Researcher: How does a small helical protein hold on to a surface that mixes exposed leucines and aromatic rings with polar and charged side chains? That is the problem posed by this site on a bacterial GmrSD restriction endonuclease domain-containing protein.

The target sequence is: PLTKSMITWWAYNFKEQGLMSLETTIEIEHIYAKNRFDKEHSLSSREKVESLGNKAILEKRINIRASDYRFEDKKKYYNGYDTKRGHKDGTKVNELISIAAKQNDFNESDILARYNQIINSLVDFLRDNELLR

The starting binder, 77 residues long, is: MDLSKFGLSEKQEKIVKKALKEVEERGKPKKLEPFLVMLVQMIKNDDIKEFESYLKKAKNPKLKEILEFFINFFKNR

Predicted starting complex, target first:
Amino acid sequence: PLTKSMITWWAYNFKEQGLMSLETTIEIEHIYAKNRFDKEHSLSSREKVESLGNKAILEKRINIRASDYRFEDKKKYYNGYDTKRGHKDGTKVNELISIAAKQNDFNESDILARYNQIINSLVDFLRDNELLR
Amino acid sequence: MDLSKFGLSEKQEKIVKKALKEVEERGKPKKLEPFLVMLVQMIKNDDIKEFESYLKKAKNPKLKEILEFFINFFKNR
């Protein structure tokens, strides 16, 4: 519950993020998939999979499509794609689109950096608004 | 801001309005909308009940600061 609230704040703190429809069901997306960790063991610990730095809000329909794929394959679902039956829209979460545009993979250093960005930015926001002393 | 879009109960709406008033009284908030969305999520999910448990487990001093803030912020609603 705390995780979802904080990553929701982070998503809306990203520039030009519009308010998502109340009818949209939102899930917690593991950017580095749980199944990828189970198969590859390429993170130093399971704690990294569950870090705030690895979690984002994502529309449920897109979360299901992105499944447990590696990040390079998840990018297709974040961006949207065409099928023979029609177009499947990408996410409205601007941060995820930005990450997908900038890089081919999302690894432990990205998780650690993003975790610190979220925590530091929230503390700074609270201090800038004189809510923390 | 129009709170009707968030599907809040009358009690929940009062809590959010009180929280907004406290933020406005402390100064002009920067990026008020993301903070509002976070507060609404915490209230709708009743996240505050678990914050004391999370505080005991937290190792990051800044995360502890954040948790202590929200515990105190909602204690007076």

Modeller: It has to cover the greasy parts without leaving polar groups buried and unpaired. At the start, binder helix 2 lies against target S5, W9 and Y12, while helix 4 meets target I119, L122, V123 and L126. All structures and binding effects here are model predictions, with no assay behind them.

Researcher: What comes of Q to N at position 41, with F to Q at position 69?

Modeller: A large predicted loss, with no reliable placement of the binder. Originally, Q41 in helix 2 rests against target K4, S5 and T8, and F69 in helix 4 covers target L126, L131 and L132. An amide probably suits those leucines poorly, but shortening residue 41 could also contribute.

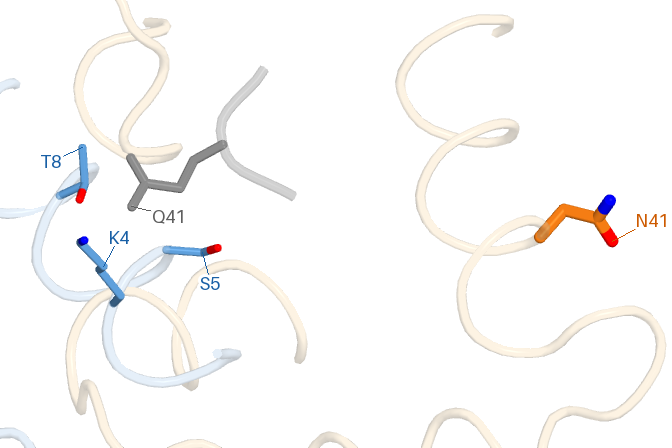
Q41N is laid onto the earlier pose beside target K4, S5 and T8, with the old side chain gray, the new one orange and target residues blue. Throughout, dashed lines are the polar contacts of just the one model drawn; the text goes by what most predictions agree on, which may be fewer bonds.

Researcher: And K to Q at position 28, in a loop?

Modeller: The score is essentially unchanged. Both side chains only graze target N129, so the lysine's charge seems to contribute little. The starting binder stays.

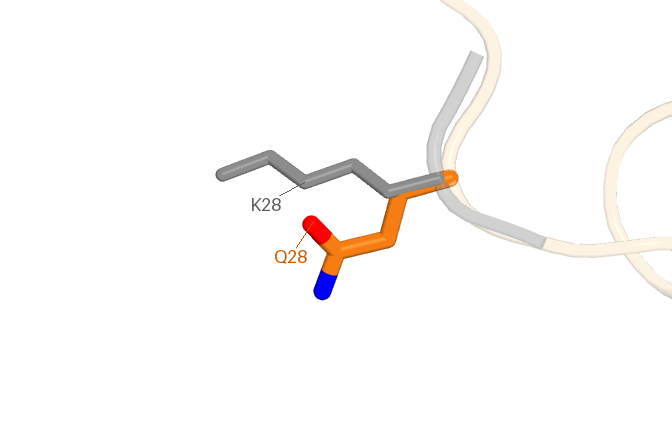
K28Q is shown with no target residue near enough to draw.

Researcher: What about F to Y at position 70, in helix 4?

Modeller: The modelled interaction gets weaker. F70 has no steady target contact, whereas the tyrosine reaches target L2. Binder V37 also gains target T8, but binder D47 and N60 lose hydrogen bonds to target S5 and Y115, and binder F69 leaves target L132. Accommodating the hydroxyl may shift the interface, and the edit is dropped.

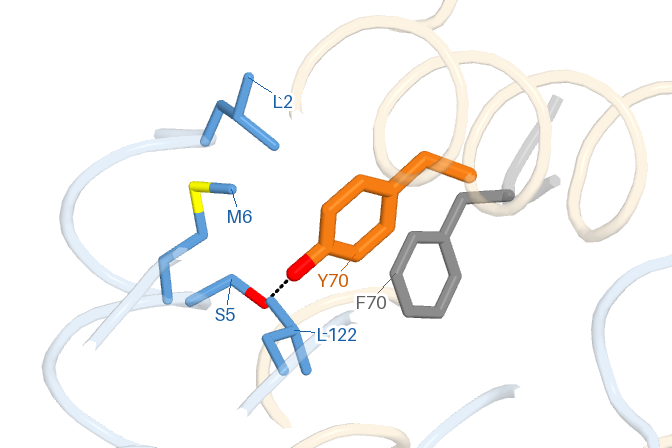
F70Y is shown with target L2, S5, M6 and L122.

Researcher: Suppose the edit is K to E at position 28.

Modeller: It scores level with the start and is not kept. Glutamate skims target N129 just as lysine does. With positive, neutral and negative side chains faring alike, charge appears unimportant here.

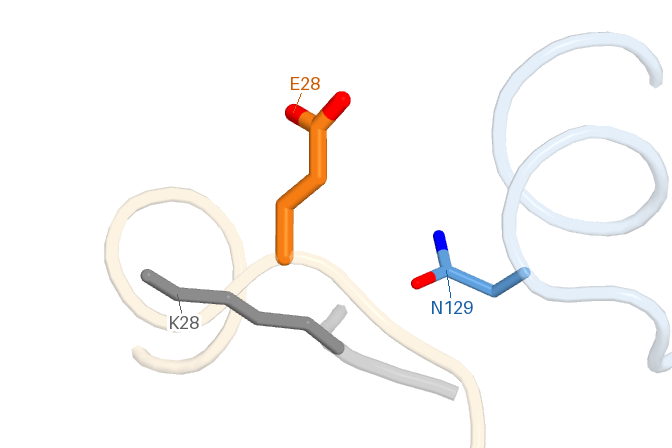
K28E is shown near target N129, with the old binder laid onto the new pose.

Researcher: How about P to E at position 29, plus N to D at position 45?

Modeller: No clear predicted change, so neither is adopted. Loop residue 29 remains at the fringe of target N129. In helix 2, residue 45 goes from no steady contact to brushing target K4, without a salt bridge, while binder Q41 loses target T8.

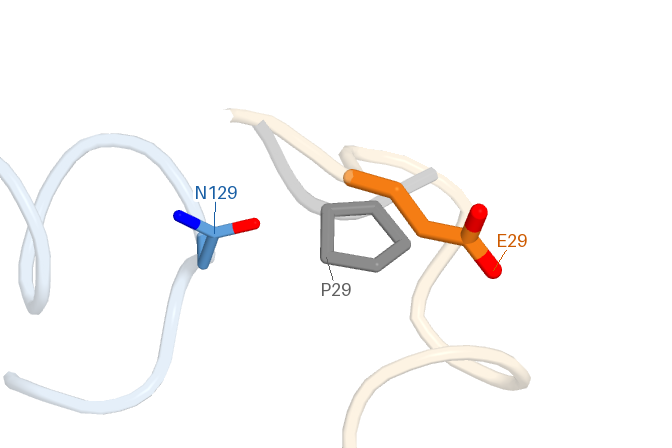
P29E is shown beside target N129.

Researcher: Next, E to R at position 50 and L to M at position 63?

Modeller: The modelled interaction holds about steady. Residue 50, in helix 3, hardly meets target P1 with either charge. In helix 4, methionine keeps the leucine's contact with target M6 and adds I119, but binder K30 and N60 lose hydrogen bonds to target N129 and Y115. These changes may cancel, and the starting binder stands.

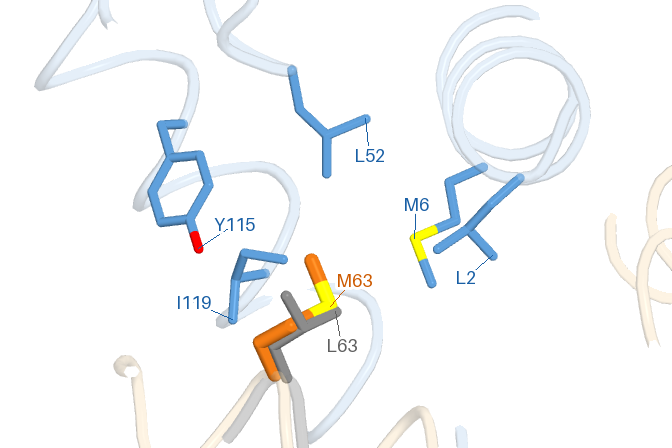
L63M is shown with target residues including L2, M6, Y115 and I119.

Researcher: What follows from P to L at position 29, with E to S at position 65?

Modeller: Another tie by the score, and neither carries forward. Leucine settles against target F125 and N129, where proline only grazed N129. Serine in helix 4 gives up the glutamate's salt bridge to target R127, and binder F69 loses target L132. New hydrophobic contact may offset those losses.

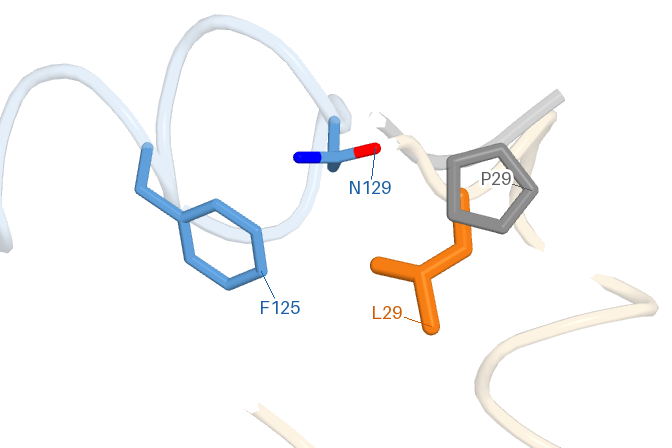
P29L is shown with target F125 and N129.

Researcher: And E to L at position 33, in helix 2?

Modeller: A predicted gain, making this the best design so far. The glutamate just brushes target L19, and the leucine has no steady target contact in this round, although binder V37 picks up target T8. The contacts don't really explain the result. Leucine may stabilise the helix, or removing a charge near a greasy surface may help.

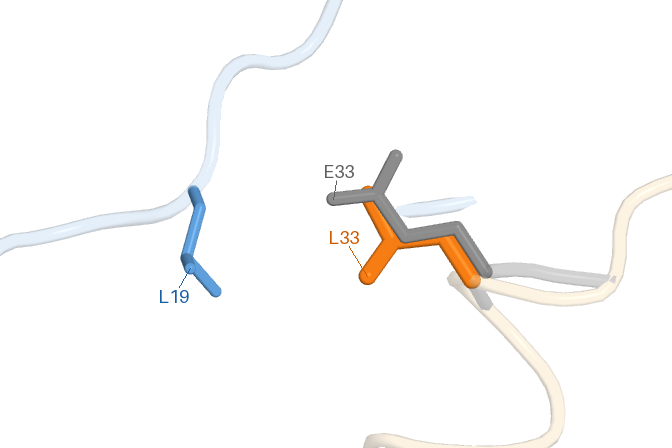
E33L is shown near target L19.

Researcher: On that background, F to S at position 6 and L to F at position 67?

Modeller: The pair is inferior by the score and is discarded. Loop residue F6 lies against target L19, while serine only skims target L22. Residue 67, in helix 4, touches target L2 either way. Losing the ring's hydrophobic cover is a plausible cause, but so is crowding at position 67.

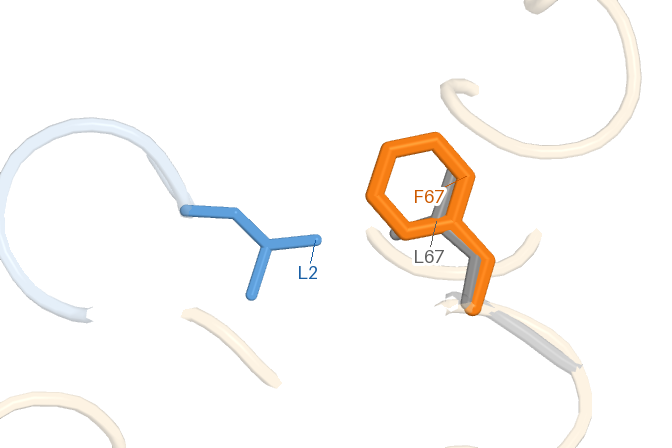
L67F is shown beside target L2.

Researcher: What does N to D at position 60 do?

Modeller: It makes no appreciable predicted difference and is left out. This loop residue keeps its hydrogen bond to target Y115 and nestles closer to it. Both side chains can accept a hydrogen bond, which may explain the tolerance.

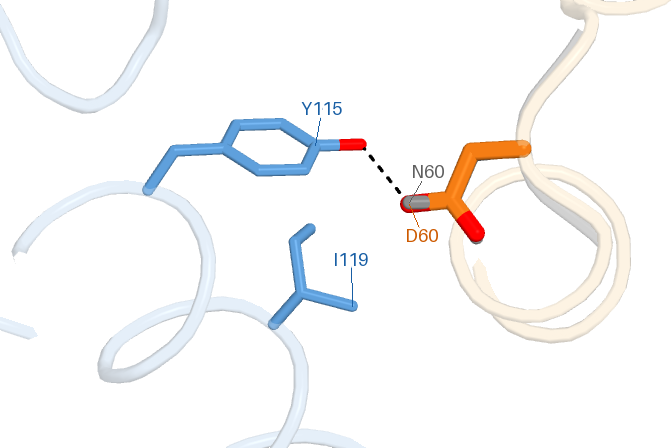
N60D is shown with target Y115 and I119.

Researcher: Then V to M at position 37 and M to A at position 42, both in helix 2?

Modeller: The modelled interaction gets stronger, and both join the best design so far. Residue 37 keeps target Y12 and trades T8 for L19, a good match for a long, flexible hydrophobic chain. M42 leaned on target S5, whereas A42 hydrogen-bonds to it through the backbone, perhaps because alanine allows a closer approach.

Elsewhere, binder P34 gains target W9, binder F6 moves from target L19 to L22, and binder R26 moves from target L131 to E130. Binder K30 loses its hydrogen bond to target N129. Neither edit can be credited alone.

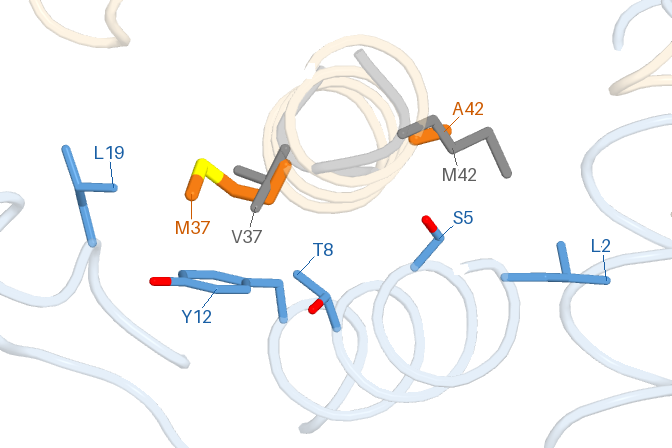
V37M and M42A are shown with target L2, S5, T8, Y12 and L19.

Researcher: What about Q to T at position 41, with F to W at position 69?

Modeller: That is superior by the score, so both are carried forward. Threonine retains the contacts with target K4, S5 and T8. F69 by now covers only target L126 and L131, and the larger tryptophan reaches L132 too. Binder N45 gains target K4, while binder A42 loses its hydrogen bond. A broad ring suiting the leucine patch would fit both this round and the loss with glutamine, though position 41 changes in both.

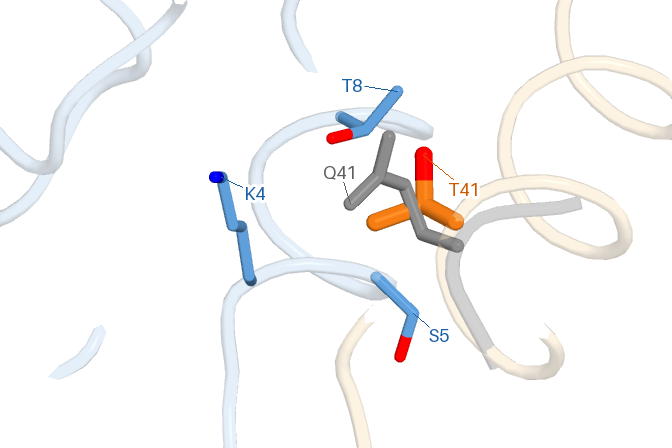
Q41T is shown with target K4, S5 and T8.

Researcher: And E to M at position 65, alongside L to I at position 67?

Modeller: The prediction hardly moves, and neither is retained. Methionine loses the salt bridge to target R127 and loosens contact with V123 and L132. Isoleucine rests on target L2, where leucine only brushed M6. Binder A42 regains its hydrogen bond, binder F70 shifts from target M6 to L2, and binder E50 leaves L2. Again the salt bridge seems expendable, at least with a second edit present.

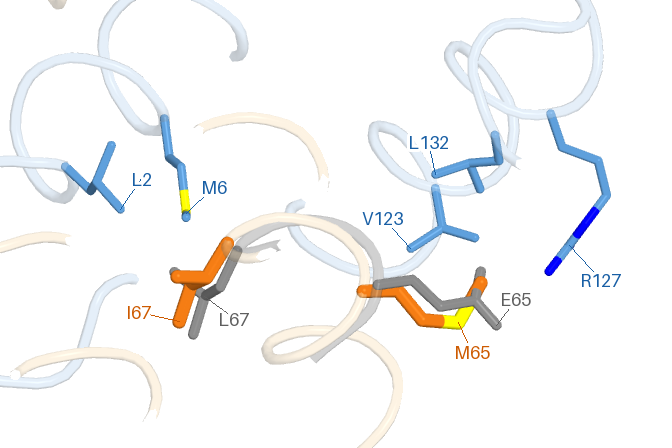
E65M and L67I are shown with target L2, M6, V123, R127 and L132.

Researcher: How do M to R at position 38 and Y to F at position 54 fare?

Modeller: Far inferior by the score, with no trustworthy bound arrangement, so both are dropped. M38 in helix 2 sits among target S5, W9 and L122, while Y54 in helix 3 only skims target L2. Burying a charge in the methionine's largely hydrophobic niche is the likelier cause, although it isn't isolated.

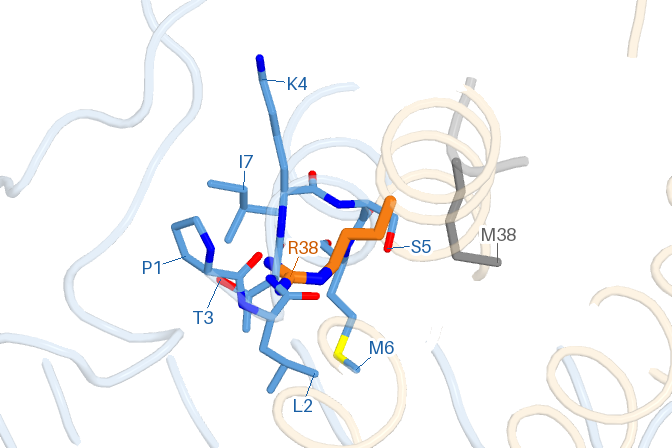
M38R is laid onto the earlier pose near target residues including K4, S5 and M6.

Researcher: What happens with D to Y at position 46, in a loop?

Modeller: A predicted loss, so aspartate stays. In the best design so far it touches target L2 and hydrogen-bonds to target S5, including its backbone. Tyrosine makes no steady contact. Binder T41, N45 and E50 also lose contacts, and gains at binder A42, L67 and F70 don't compensate. A compact carboxylate probably anchors the start of this target helix in a way the bulky ring cannot.

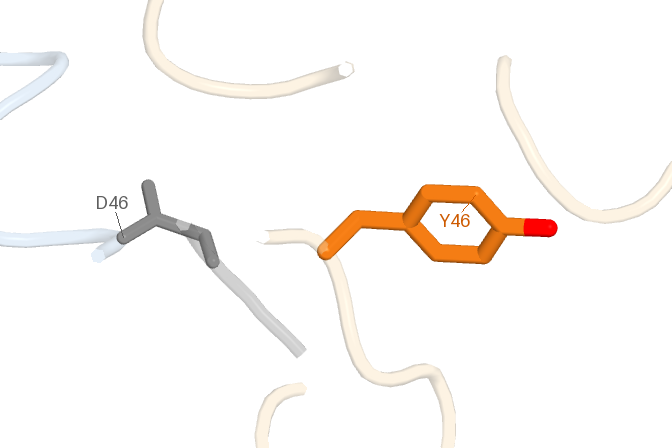
D46Y is shown with the old binder laid onto the new pose and no target residue near enough to draw.

Researcher: Consider M to N at position 37, with I to Y at position 66.

Modeller: The modelled interaction gets much weaker, and the pair is rejected. Asparagine keeps target Y12 but loses L19. In helix 4, I66 fits among target M6, I119, L122 and V123, whereas tyrosine holds only M6 and L122. Amid other rearrangements, binder R26 loses its salt bridge to target E130. Both edits reduce hydrophobic contact, so either could be responsible.

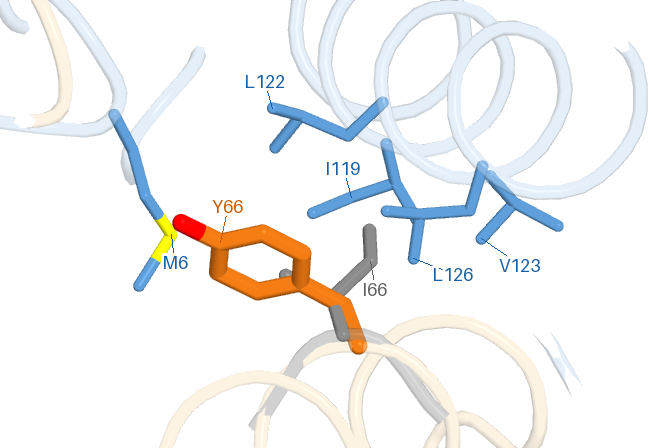
I66Y is shown with target M6, I119, L122, V123 and L126.

Researcher: And V to L at position 23, plus E to D at position 50?

Modeller: They score about even with the best design so far, which stands. In helix 1, leucine meets target F125 and N129 just as valine does. The shorter aspartate largely lets go of target L2, and binder R26 loses its salt bridge to target E130, apparently at little net cost.

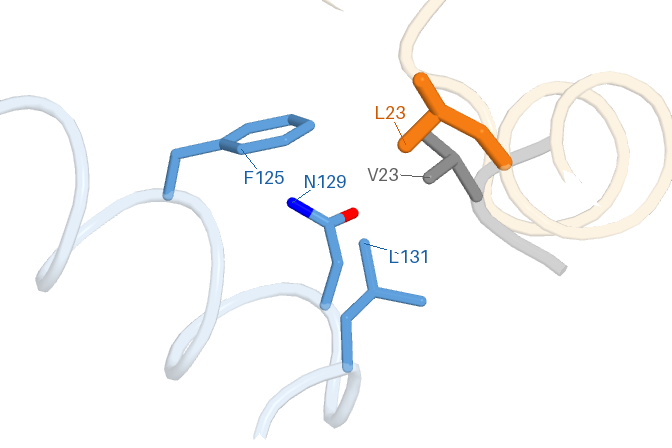
V23L is shown with target F125, N129 and L131.

Researcher: What about M to S at position 37, with F to H at position 70?

Modeller: The predicted loss is large, and the binder has no dependable position, so neither is kept. M37 covers target Y12 and L19, and F70 now lies against target S5 and M6. Both replacements are smaller and more polar, probably leaving hydrophobic surface poorly covered, though their effects can't be separated.

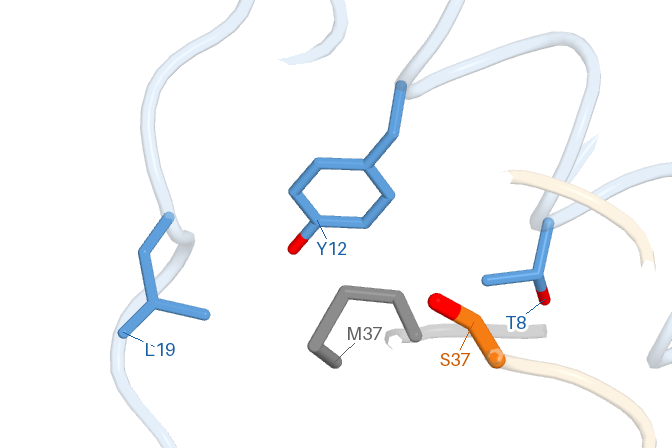
M37S is laid onto the earlier pose near target T8, Y12 and L19.

Researcher: Which design comes out best overall?

Modeller: The one from round 12, with L33, M37, T41, A42 and W69. It is far superior to the start by the score, and its interface is predicted with confidence.

Its sequence is: MDLSKFGLSEKQEKIVKKALKEVEERGKPKKLLPFLMMLVTAIKNDDIKEFESYLKKAKNPKLKEILEWFINFFKNR

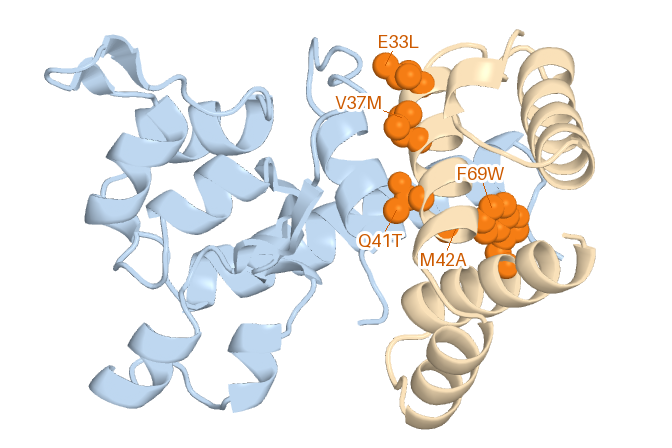
The final complex shows the target in pale blue, the binder in pale orange and the side chains that differ from the start as orange spheres.

Researcher: So what does this target want from a binder?

Modeller: The predictions favor well-fitted hydrophobic side chains along helices 2 and 4. That means methionine at binder position 37 for target Y12 and L19, methionine at 38 for target W9 and L122, isoleucine at 66 for the cluster around target I119, tryptophan at 69 for the terminal leucines, and phenylalanine at 70 beside target M6. Near target S5, they favor compact residues: binder T41, A42 and the hydrogen-bonding D46. Leucine is preferred to glutamate at binder position 33, for unclear reasons.

Much of this evidence comes from paired edits, and only the edits at binder positions 33, 46 and 70 show an effect on their own. Charge changes at binder positions 28 and 60 make little predicted difference. The predictions argue against putting polar or charged side chains at binder positions 37, 38, 69 and 70, and against bulky tyrosines at 46 and 66.